Antibody Fv variants against a dipteran sulfurtransferase

The target was a sulfurtransferase from Diptera: MATYEEVKDIPNHPEKYLFDVRNESELKETGVLPASINIPLSELEKALNLPEEDFAQTYGRVKPAVDAVLIFSCKAGGRAARAANLASTLGFTNAKAYAGSWTEWQAKQS

The starting Fv, numbered sequentially along each chain, was: VH: QITLKESGPTLVKPTQTLTLTCTVSGFSLSDHNVHWIRQPPGKALEWLGVIWADGSTRYNAAFMSRLTITKDNSKNQVVLTMNNMDPVDTATYYCARILDYDNAFAYWGQGTLVTVSS VL: DIQMTQSPSSLSASVGDRVTITCKASQDIRKDFAWYQQKPGKAPKLLIYDASERLTGVPDRFSGSGYGTDFTFTISSLQPEDIATYFCQQGVFLPFTFGQGTKLEIK

Folding the sequences together gives this model.
Amino acid sequence: MATYEEVKDIPNHPEKYLFDVRNESELKETGVLPASINIPLSELEKALNLPEEDFAQTYGRVKPAVDAVLIFSCKAGGRAARAANLASTLGFTNAKAYAGSWTEWQAKQS
Amino acid sequence: QITLKESGPTLVKPTQTLTLTCTVSGFSLSDHNVHWIRQPPGKALEWLGVIWADGSTRYNAAFMSRLTITKDNSKNQVVLTMNNMDPVDTATYYCARILDYDNAFAYWGQGTLVTVSS
Amino acid sequence: DIQMTQSPSSLSASVGDRVTITCKASQDIRKDFAWYQQKPGKAPKLLIYDASERLTGVPDRFSGSGYGTDFTFTISSLQPEDIATYFCQQGVFLPFTFGQGTKLEIK
Repeated sequence: MATYEEVKDIPNHPEKYLFDVRNESELKETGVLPASINIPLSELEKALNLPEEDFAQTYGRVKPAVDAVLIFSCKAGGRAARAANLASTLGFTNAKAYAGSWTEWQAKQS
Repeated sequence: QITLKESGPTLVKPTQTLTLTCTVSGFSLSDHNVHWIRQPPGKALEWLGVIWADGSTRYNAAFMSRLTITKDNSKNQVVLTMNNMDPVDTATYYCARILDYDNAFAYWGQGTLVTVSS
Repeated sequence: DIQMTQSPSSLSASVGDRVTITCKASQDIRKDFAWYQQKPGKAPKLLIYDASERLTGVPDRFSGSGYGTDFTFTISSLQPEDIATYFCQQGVFLPFTFGQGTKLEIK
């Protein structure tokens, strides 16, 4: 499991990936986690199977290597857990969920 | 099948410490958050706090001076400790889990009535 | 904290009647809002989340609507088994807060 402190530190770790698997409309309502990339859960399998060039063009980042640290976030944690499991079944060996997700993040901003 | 079950004493004297255990099944405490909510007889539900999957906690400010939530992931147990009990703390205590995609509580324990009296 | 104010506190209606309960939030909570049914001696049962989405298995006579601060719960045709207390809840900000409840009885 990814912790709040790990997620907070993501901007200092360009080699790690923070994916927000909420739909775009949710992000427009709440804002975003710093340095996060939005890939809705329904699109995640397609995104992680893109060729490197297509991933980079679509998301503005080099496609993660299979051993890269991937952290998934959503609103309440359930979609993040499913995203991490999906990434693991696709061969990503360091996928984990931020279980508190936006609800925890928002609570800890003061 | 997701289940939660509260256990512990049903009678506590004023000033004593309450300890309740929530035993979960059908999901992992390393992946999911657990909340404690109480209901005084005939009154509204009161959210007490949450323990997140990573072990961090957040408490309702009204109770934070005397409330501790801990867990043991390997035992599937979440523990509520509340110090300095008073008769006004008489309530049914629930542990609960939210939906995967919303902050609505779909999974509740049966609840345990804790009476605080001499 | 966000105050959730329900109206009415109690309600008596006949089988087949349309029943309406309202809930007002003290600030904008968009649609992060839920309705629960609670029968005596039982844990609350989630009926509606996200203001209007019925949980699987909940009869379609139960419905919810609203956005922002004003929310409505409706039973289109009251049944005998619907005798219960109904609560609202906001799910936007910690602490999550609940309405005081509406006790529904059959005449």

All structures and effects on binding described here were computed, and none has been tested by experiment.

The first design carried heavy Y101D in CDR-H3, and its predicted effect on binding was strongly favorable. Heavy Tyr101 had only grazed target Lys75 and Arg79. The aspartate settled against target Cys74, Gly78 and Arg79, hydrogen-bonded to the backbone of Ala76 and Gly77, and formed a salt bridge with Arg79. A small carboxylate probably suited this loop because it could accept backbone hydrogen bonds beside a positive charge. This design became the incumbent.

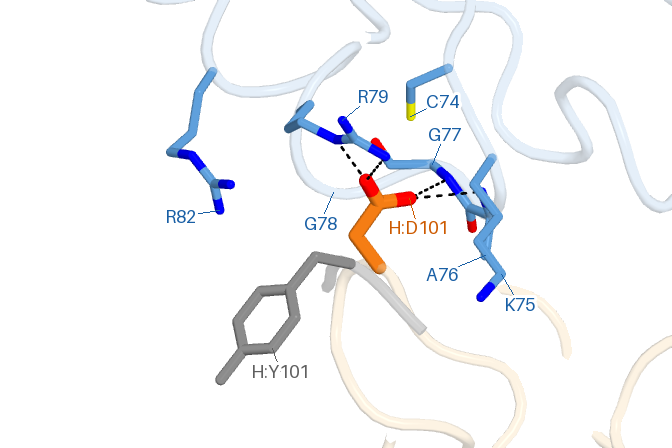
Heavy Y101D beside target residues Cys74 to Arg79, with the old side chain gray, the new one orange and the target's residues blue. These views use one predicted model apiece and draw its polar contacts as dashes; only those that persist from model to model count as bonds in the text.

The next substitution, heavy D54S in CDR-H2, was predicted to stabilize binding. Heavy Asp54 had rested on target Thr3 and hydrogen-bonded to the backbone of Tyr4, but it also lay near the negative charge of Glu104. Serine kept the Thr3 contact and gave up the hydrogen bond, which suggested that relief from repulsion mattered more. The substitution was carried forward.

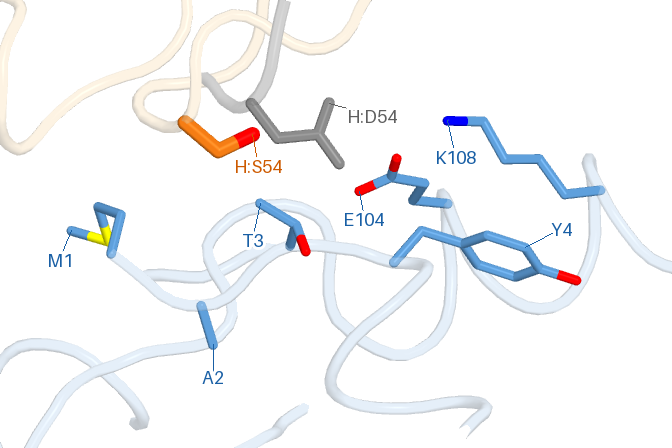
Heavy D54S with target Thr3, Tyr4 and Glu104.

Judged against the incumbent, the design with heavy A53W in CDR-H2 had a far looser modeled hold on the target. Heavy Ala53 had touched target Met1, and tryptophan reached Ala97 and Ala99 as well. In CDR-H3, however, heavy Asp100 lost its packing against target Gly78 and its salt bridge to Arg82, while heavy Asp101 lost contact with target Cys74. The bulky ring may have unseated that loop. Alanine stayed.

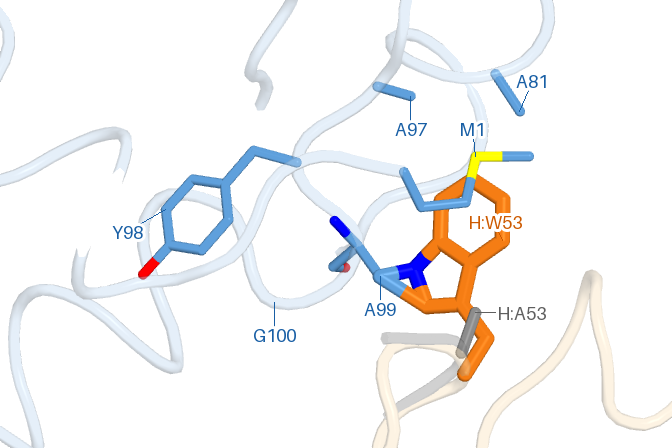
Heavy A53W with target Met1, Ala97 and Ala99.

Once heavy W52E/D101N was made, in CDR-H2 and CDR-H3, the predicted interaction was severely undermined. The variant could not be placed reliably on the target, so only the old contacts offered clues. Heavy Trp52 had lain against target Gly100 and Glu104, where a glutamate might be repelled, and asparagine lacked the charge that paired heavy Asp101 with target Arg79. The two effects could not be separated, and neither substitution was kept.

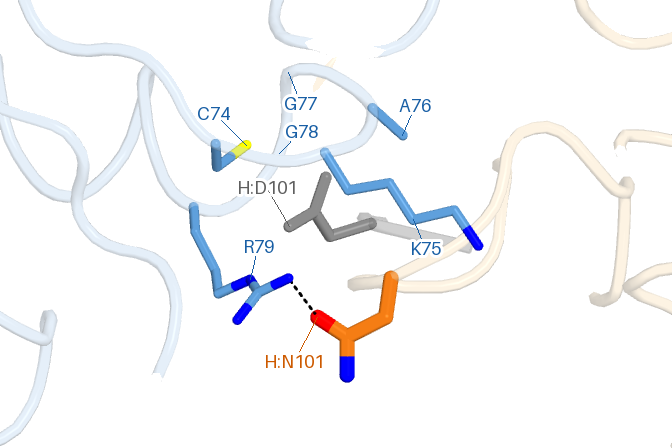
Heavy D101N with target residues Cys74 to Arg79.

With heavy N103Q introduced in CDR-H3, the computed affinity fell sharply. Heavy Asn103 had hydrogen-bonded to target Thr103. Glutamine did so too and added contact with target Ala76, so the contacts did not explain the loss. Its extra methylene may have been hard to accommodate, and the incumbent kept asparagine.

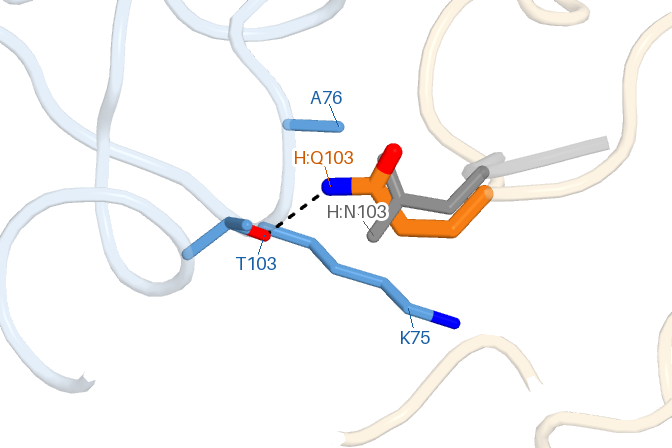
Heavy N103Q with target Lys75, Ala76 and Thr103.

Light F93E, in CDR-L3, had essentially no predicted effect on binding. Light Phe93 had leaned on target Gln106, which the glutamate scarcely reached. That aromatic contact therefore seemed to contribute little, and the incumbent was left unchanged.

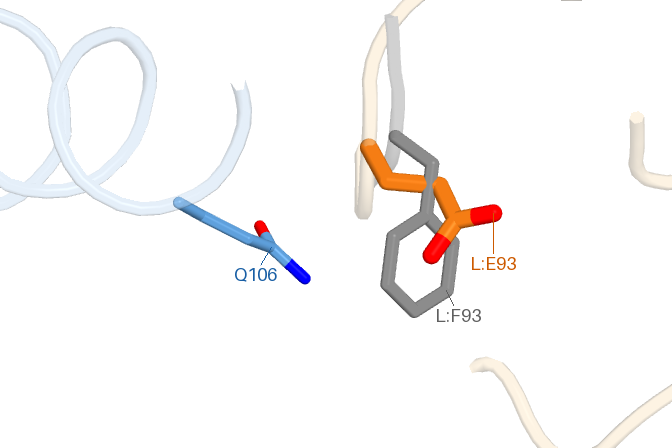
Light F93E with target Gln106.

For heavy W52K/S56N, both in CDR-H2, the computed verdict was a large destabilization of binding. In the incumbent, heavy Trp52 covered target Gly100 and Glu104, and heavy Ser56 hydrogen-bonded to target Glu104 and Lys108. No dependable binding geometry emerged for the variant. Lysine could in principle pair with target Glu104, but it offers no broad, flat packing surface. That loss was a plausible cause, though S56N may have shared the blame. Both were discarded.

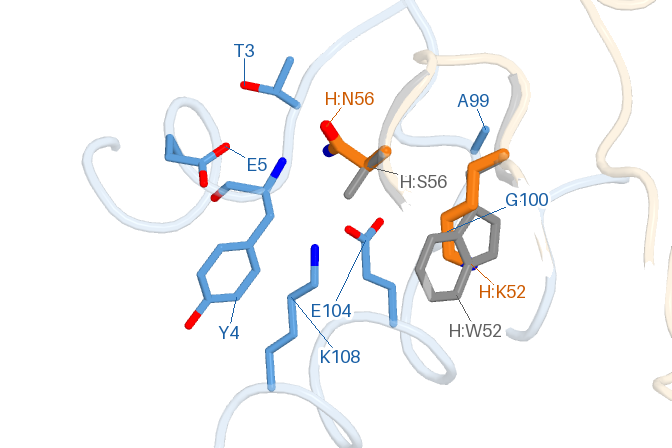
Heavy W52K/S56N laid onto the earlier design's pose, with target Gly100, Glu104 and Lys108.

Compared with the incumbent, the heavy D101Y design, which restored the starting tyrosine in CDR-H3, was predicted to hold the target much more loosely. The ring lay against target Arg79, but the salt bridge and the hydrogen bonds to the backbone of Ala76, Gly77 and Gly78 were gone. Packing apparently could not replace this polar network, and heavy Asp101 was retained.

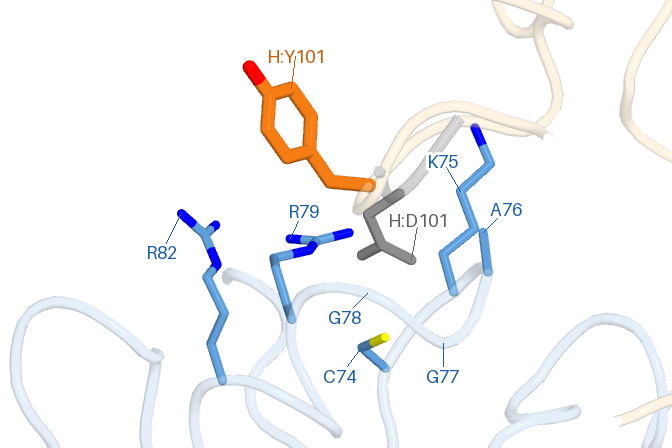
Heavy D101Y with target Ala76, Gly77, Gly78 and Arg79.

Once heavy S54A/R58T was made in CDR-H2, the modeled interaction was strengthened. Heavy Ala54 sat against target Thr3 as serine had, so the hydroxyl seemed dispensable. Heavy Arg58 had contacted target Ala107 and hydrogen-bonded to its backbone, whereas threonine only brushed Ala107 and Lys108. Elsewhere, heavy Trp52 gained contact with target Thr103, and heavy Asp100 lost its salt bridge to target Arg82. These mixed changes gave no clear explanation, although removing a positive charge near target Lys108 may have helped. The pair entered the incumbent together.

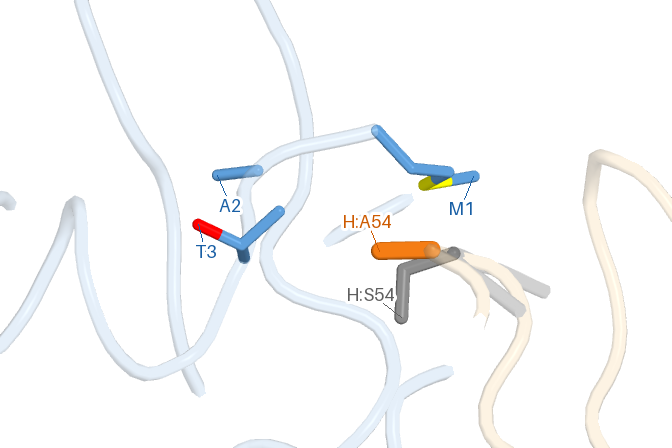
Heavy S54A with target Met1, Ala2 and Thr3.

With heavy N103V/light D32Y introduced in CDR-H3 and CDR-L1, the expected affinity dropped steeply. Valine could not reproduce the side-chain hydrogen bond from heavy Asn103 to target Thr103, nor could tyrosine supply the salt bridge from light Asp32 to target Lys75. Either loss could have mattered, but the modeled complex was too uncertain to show what the new residues did. The design was set aside.

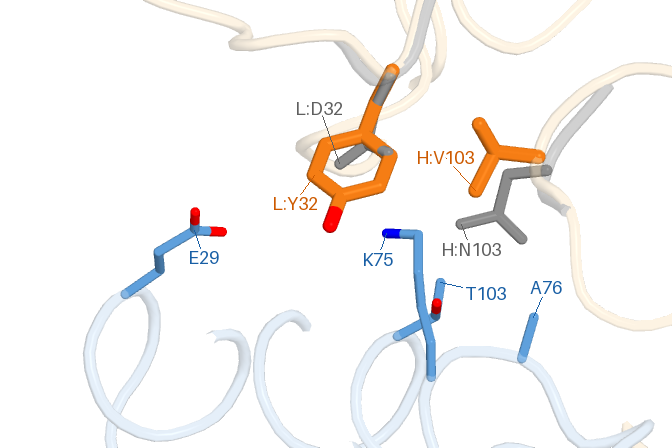
Heavy N103V/light D32Y with target Glu29, Lys75, Ala76 and Thr103.

Heavy D102S/light F96S, in CDR-H3 and CDR-L3, was predicted to be unfavorable for binding. In the incumbent, heavy Asp102 made only glancing contact with target Lys75 and Ala76, as did light Phe96 with target Thr103. Heavy Ser102 still grazed target Ala76, while light Ser96 had no consistent partner on the target. Such small differences hardly explained the result. The phenylalanine may have supported neighboring loops, but it was not tested alone. Neither substitution was adopted.

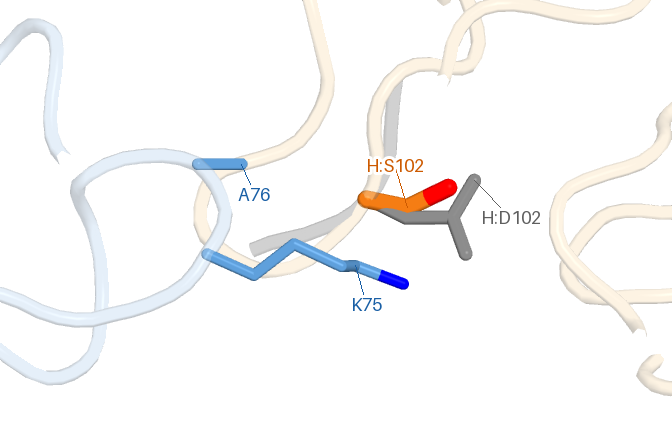
Heavy D102S with target Lys75 and Ala76.

The verdict on heavy W52Y, in CDR-H2, was neutral for predicted binding. Tyrosine preserved the tryptophan's packing against target Gly100 and Glu104, though not Thr103, and a hydrogen bond to target Lys108 passed from heavy Ser56 to the backbone of heavy Thr57. Set beside the designs with glutamate or lysine here, this suggested that the surface suited an aromatic ring of either kind. The incumbent kept tryptophan.

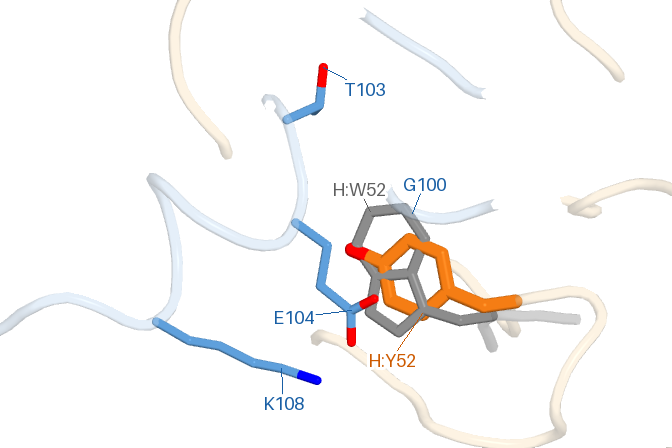
Heavy W52Y with target Gly100, Thr103, Glu104 and Lys108.

Against the incumbent, the heavy D31L/T58D/D102F design, altered in each heavy CDR, had a firmer predicted hold. Heavy Asp58 packed against target Lys108 and formed a salt bridge with it, where threonine had made little contact, although it also came near the like charge of Glu104. Heavy Leu31 kept the aspartate's contact with target Met1 and offered that side chain a more hydrophobic partner. Heavy Phe102 only skimmed target Ala76. Elsewhere, heavy Asp100 regained its salt bridge to target Arg82, heavy Ile98 met target Ala76, and the backbone of heavy Thr57 bonded to target Lys108. The new charge pair was a plausible contributor, but no substitution was isolated, and all three were carried forward.

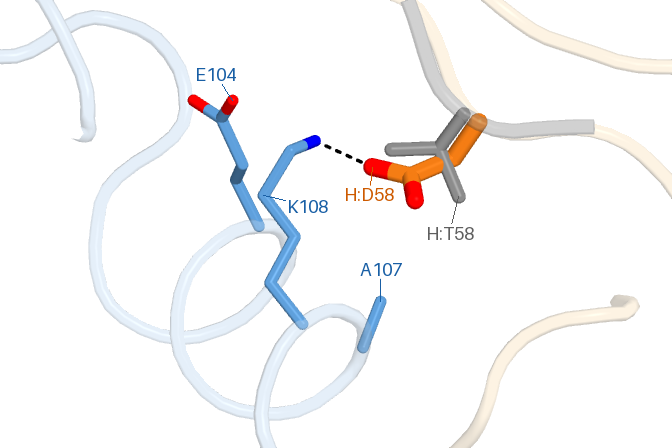
Heavy T58D with target Glu104, Ala107 and Lys108.

After light R30Y was made in CDR-L1, the computed interaction remained about as strong as the incumbent's. Light Arg30 had lain against target Glu29 and formed a salt bridge with it. Tyrosine kept the packing and hydrogen-bonded to that residue's backbone instead, apparently an even trade. Arginine remained in place.

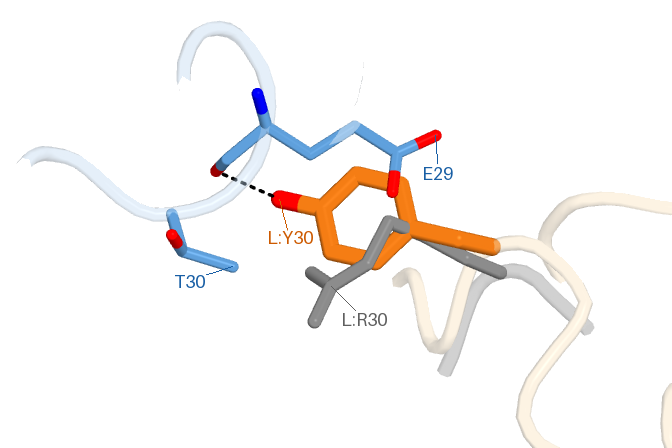
Light R30Y with target Glu29 and Thr30.

With heavy L31S/N103F introduced in CDR-H1 and CDR-H3, the predicted affinity fell a long way. Serine largely gave up the leucine's contact with target Met1. Phenylalanine pressed against target Ala76 and Thr103 but could not make the asparagine's hydrogen bond, and heavy Asn33, Trp52 and Ile98 each lost some packing. New polar contacts from heavy Asp101 to target Arg79 and Arg82 evidently did not compensate. Crowding at heavy position 103 would agree with the glutamine result, though L31S may also have contributed. The pair was rejected.

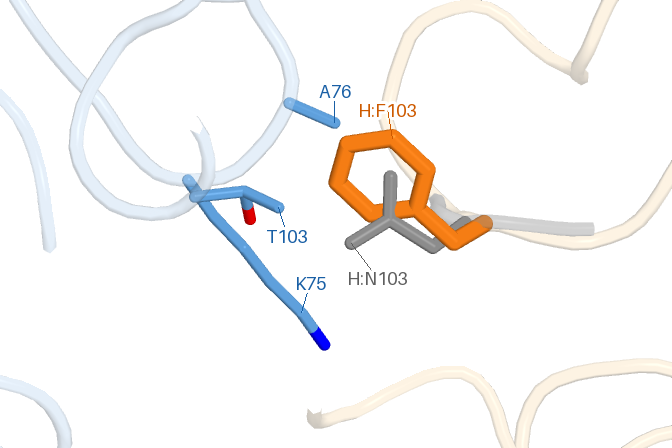
Heavy N103F with target Lys75, Ala76 and Thr103.

Heavy F102M, in CDR-H3, made no appreciable difference to modeled binding. Methionine, like phenylalanine, had only marginal contact with target Ala76, consistent with a position that contributed little directly. The incumbent stood.

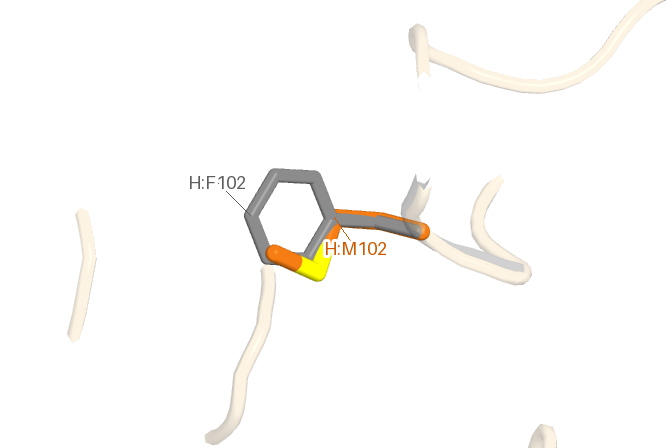
Heavy F102M, with no target residue close enough to be drawn.

Heavy N33D, in CDR-H1, was computed to be destabilizing for binding. Heavy Asn33 had rested against target Ala99 and hydrogen-bonded to its backbone, whereas aspartate hardly engaged Ala99 or Ala76. The amide probably donated that bond, which a carboxylate cannot do. CDR-H3 also lost contacts, including the salt bridge from heavy Asp100 to target Arg82. Asparagine was kept.

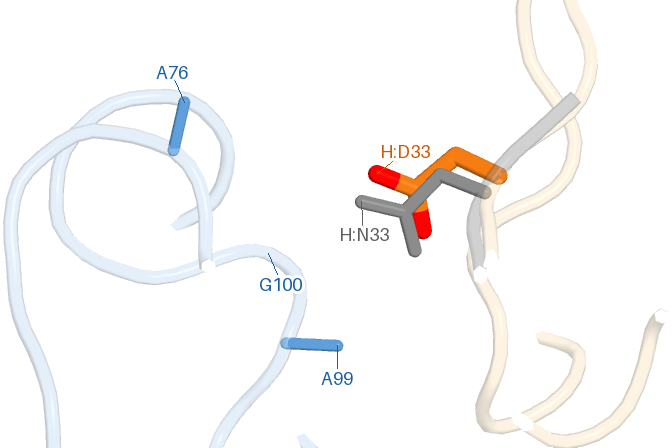
Heavy N33D with target Ala76, Ala99 and Gly100.

The best design overall differed from the start by heavy D31L/D54A/R58D/Y101D/D102F, with the light chain unchanged. It was predicted to bind far better than the start, and its interface was modeled with confidence.

Its sequence was: VH: QITLKESGPTLVKPTQTLTLTCTVSGFSLSLHNVHWIRQPPGKALEWLGVIWAAGSTDYNAAFMSRLTITKDNSKNQVVLTMNNMDPVDTATYYCARILDDFNAFAYWGQGTLVTVSS VL: DIQMTQSPSSLSASVGDRVTITCKASQDIRKDFAWYQQKPGKAPKLLIYDASERLTGVPDRFSGSGYGTDFTFTISSLQPEDIATYFCQQGVFLPFTFGQGTKLEIK

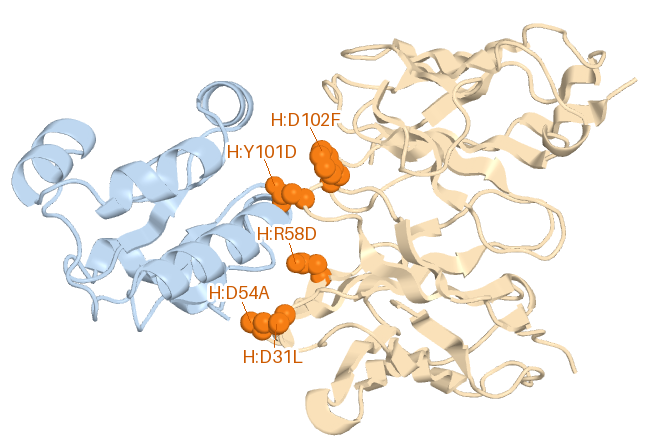
The whole final complex, with the target pale blue, the binder pale orange and the side chains that differ from the start as orange spheres.

Above all, the predictions favored aspartate at heavy position 101, where it met the target backbone from Ala76 to Gly78 and the charge of Arg79. They also favored asparagine at heavy positions 103 and 33, for hydrogen bonds to target Thr103 and Ala99 respectively, and an aromatic ring at heavy 52, over target Gly100 and Glu104. Small, uncharged residues suited heavy 53 and 54, beside the target's N-terminus.

With less certainty, since they were changed only in combination, the predictions supported leucine at heavy 31 against target Met1, aspartate at heavy 58 facing target Lys108, and aspartate at light 32 facing target Lys75. Heavy 102 and light 30 and 93 tolerated the single substitutions tried. The changes to avoid were bulk at heavy 53 or 101, a longer or nonpolar side chain at heavy 103, negative charge at heavy 33 or 54, and probably a charged residue in place of the ring at heavy 52. Extra packing did not rescue predicted binding when the polar contacts of CDR-H3 were disturbed.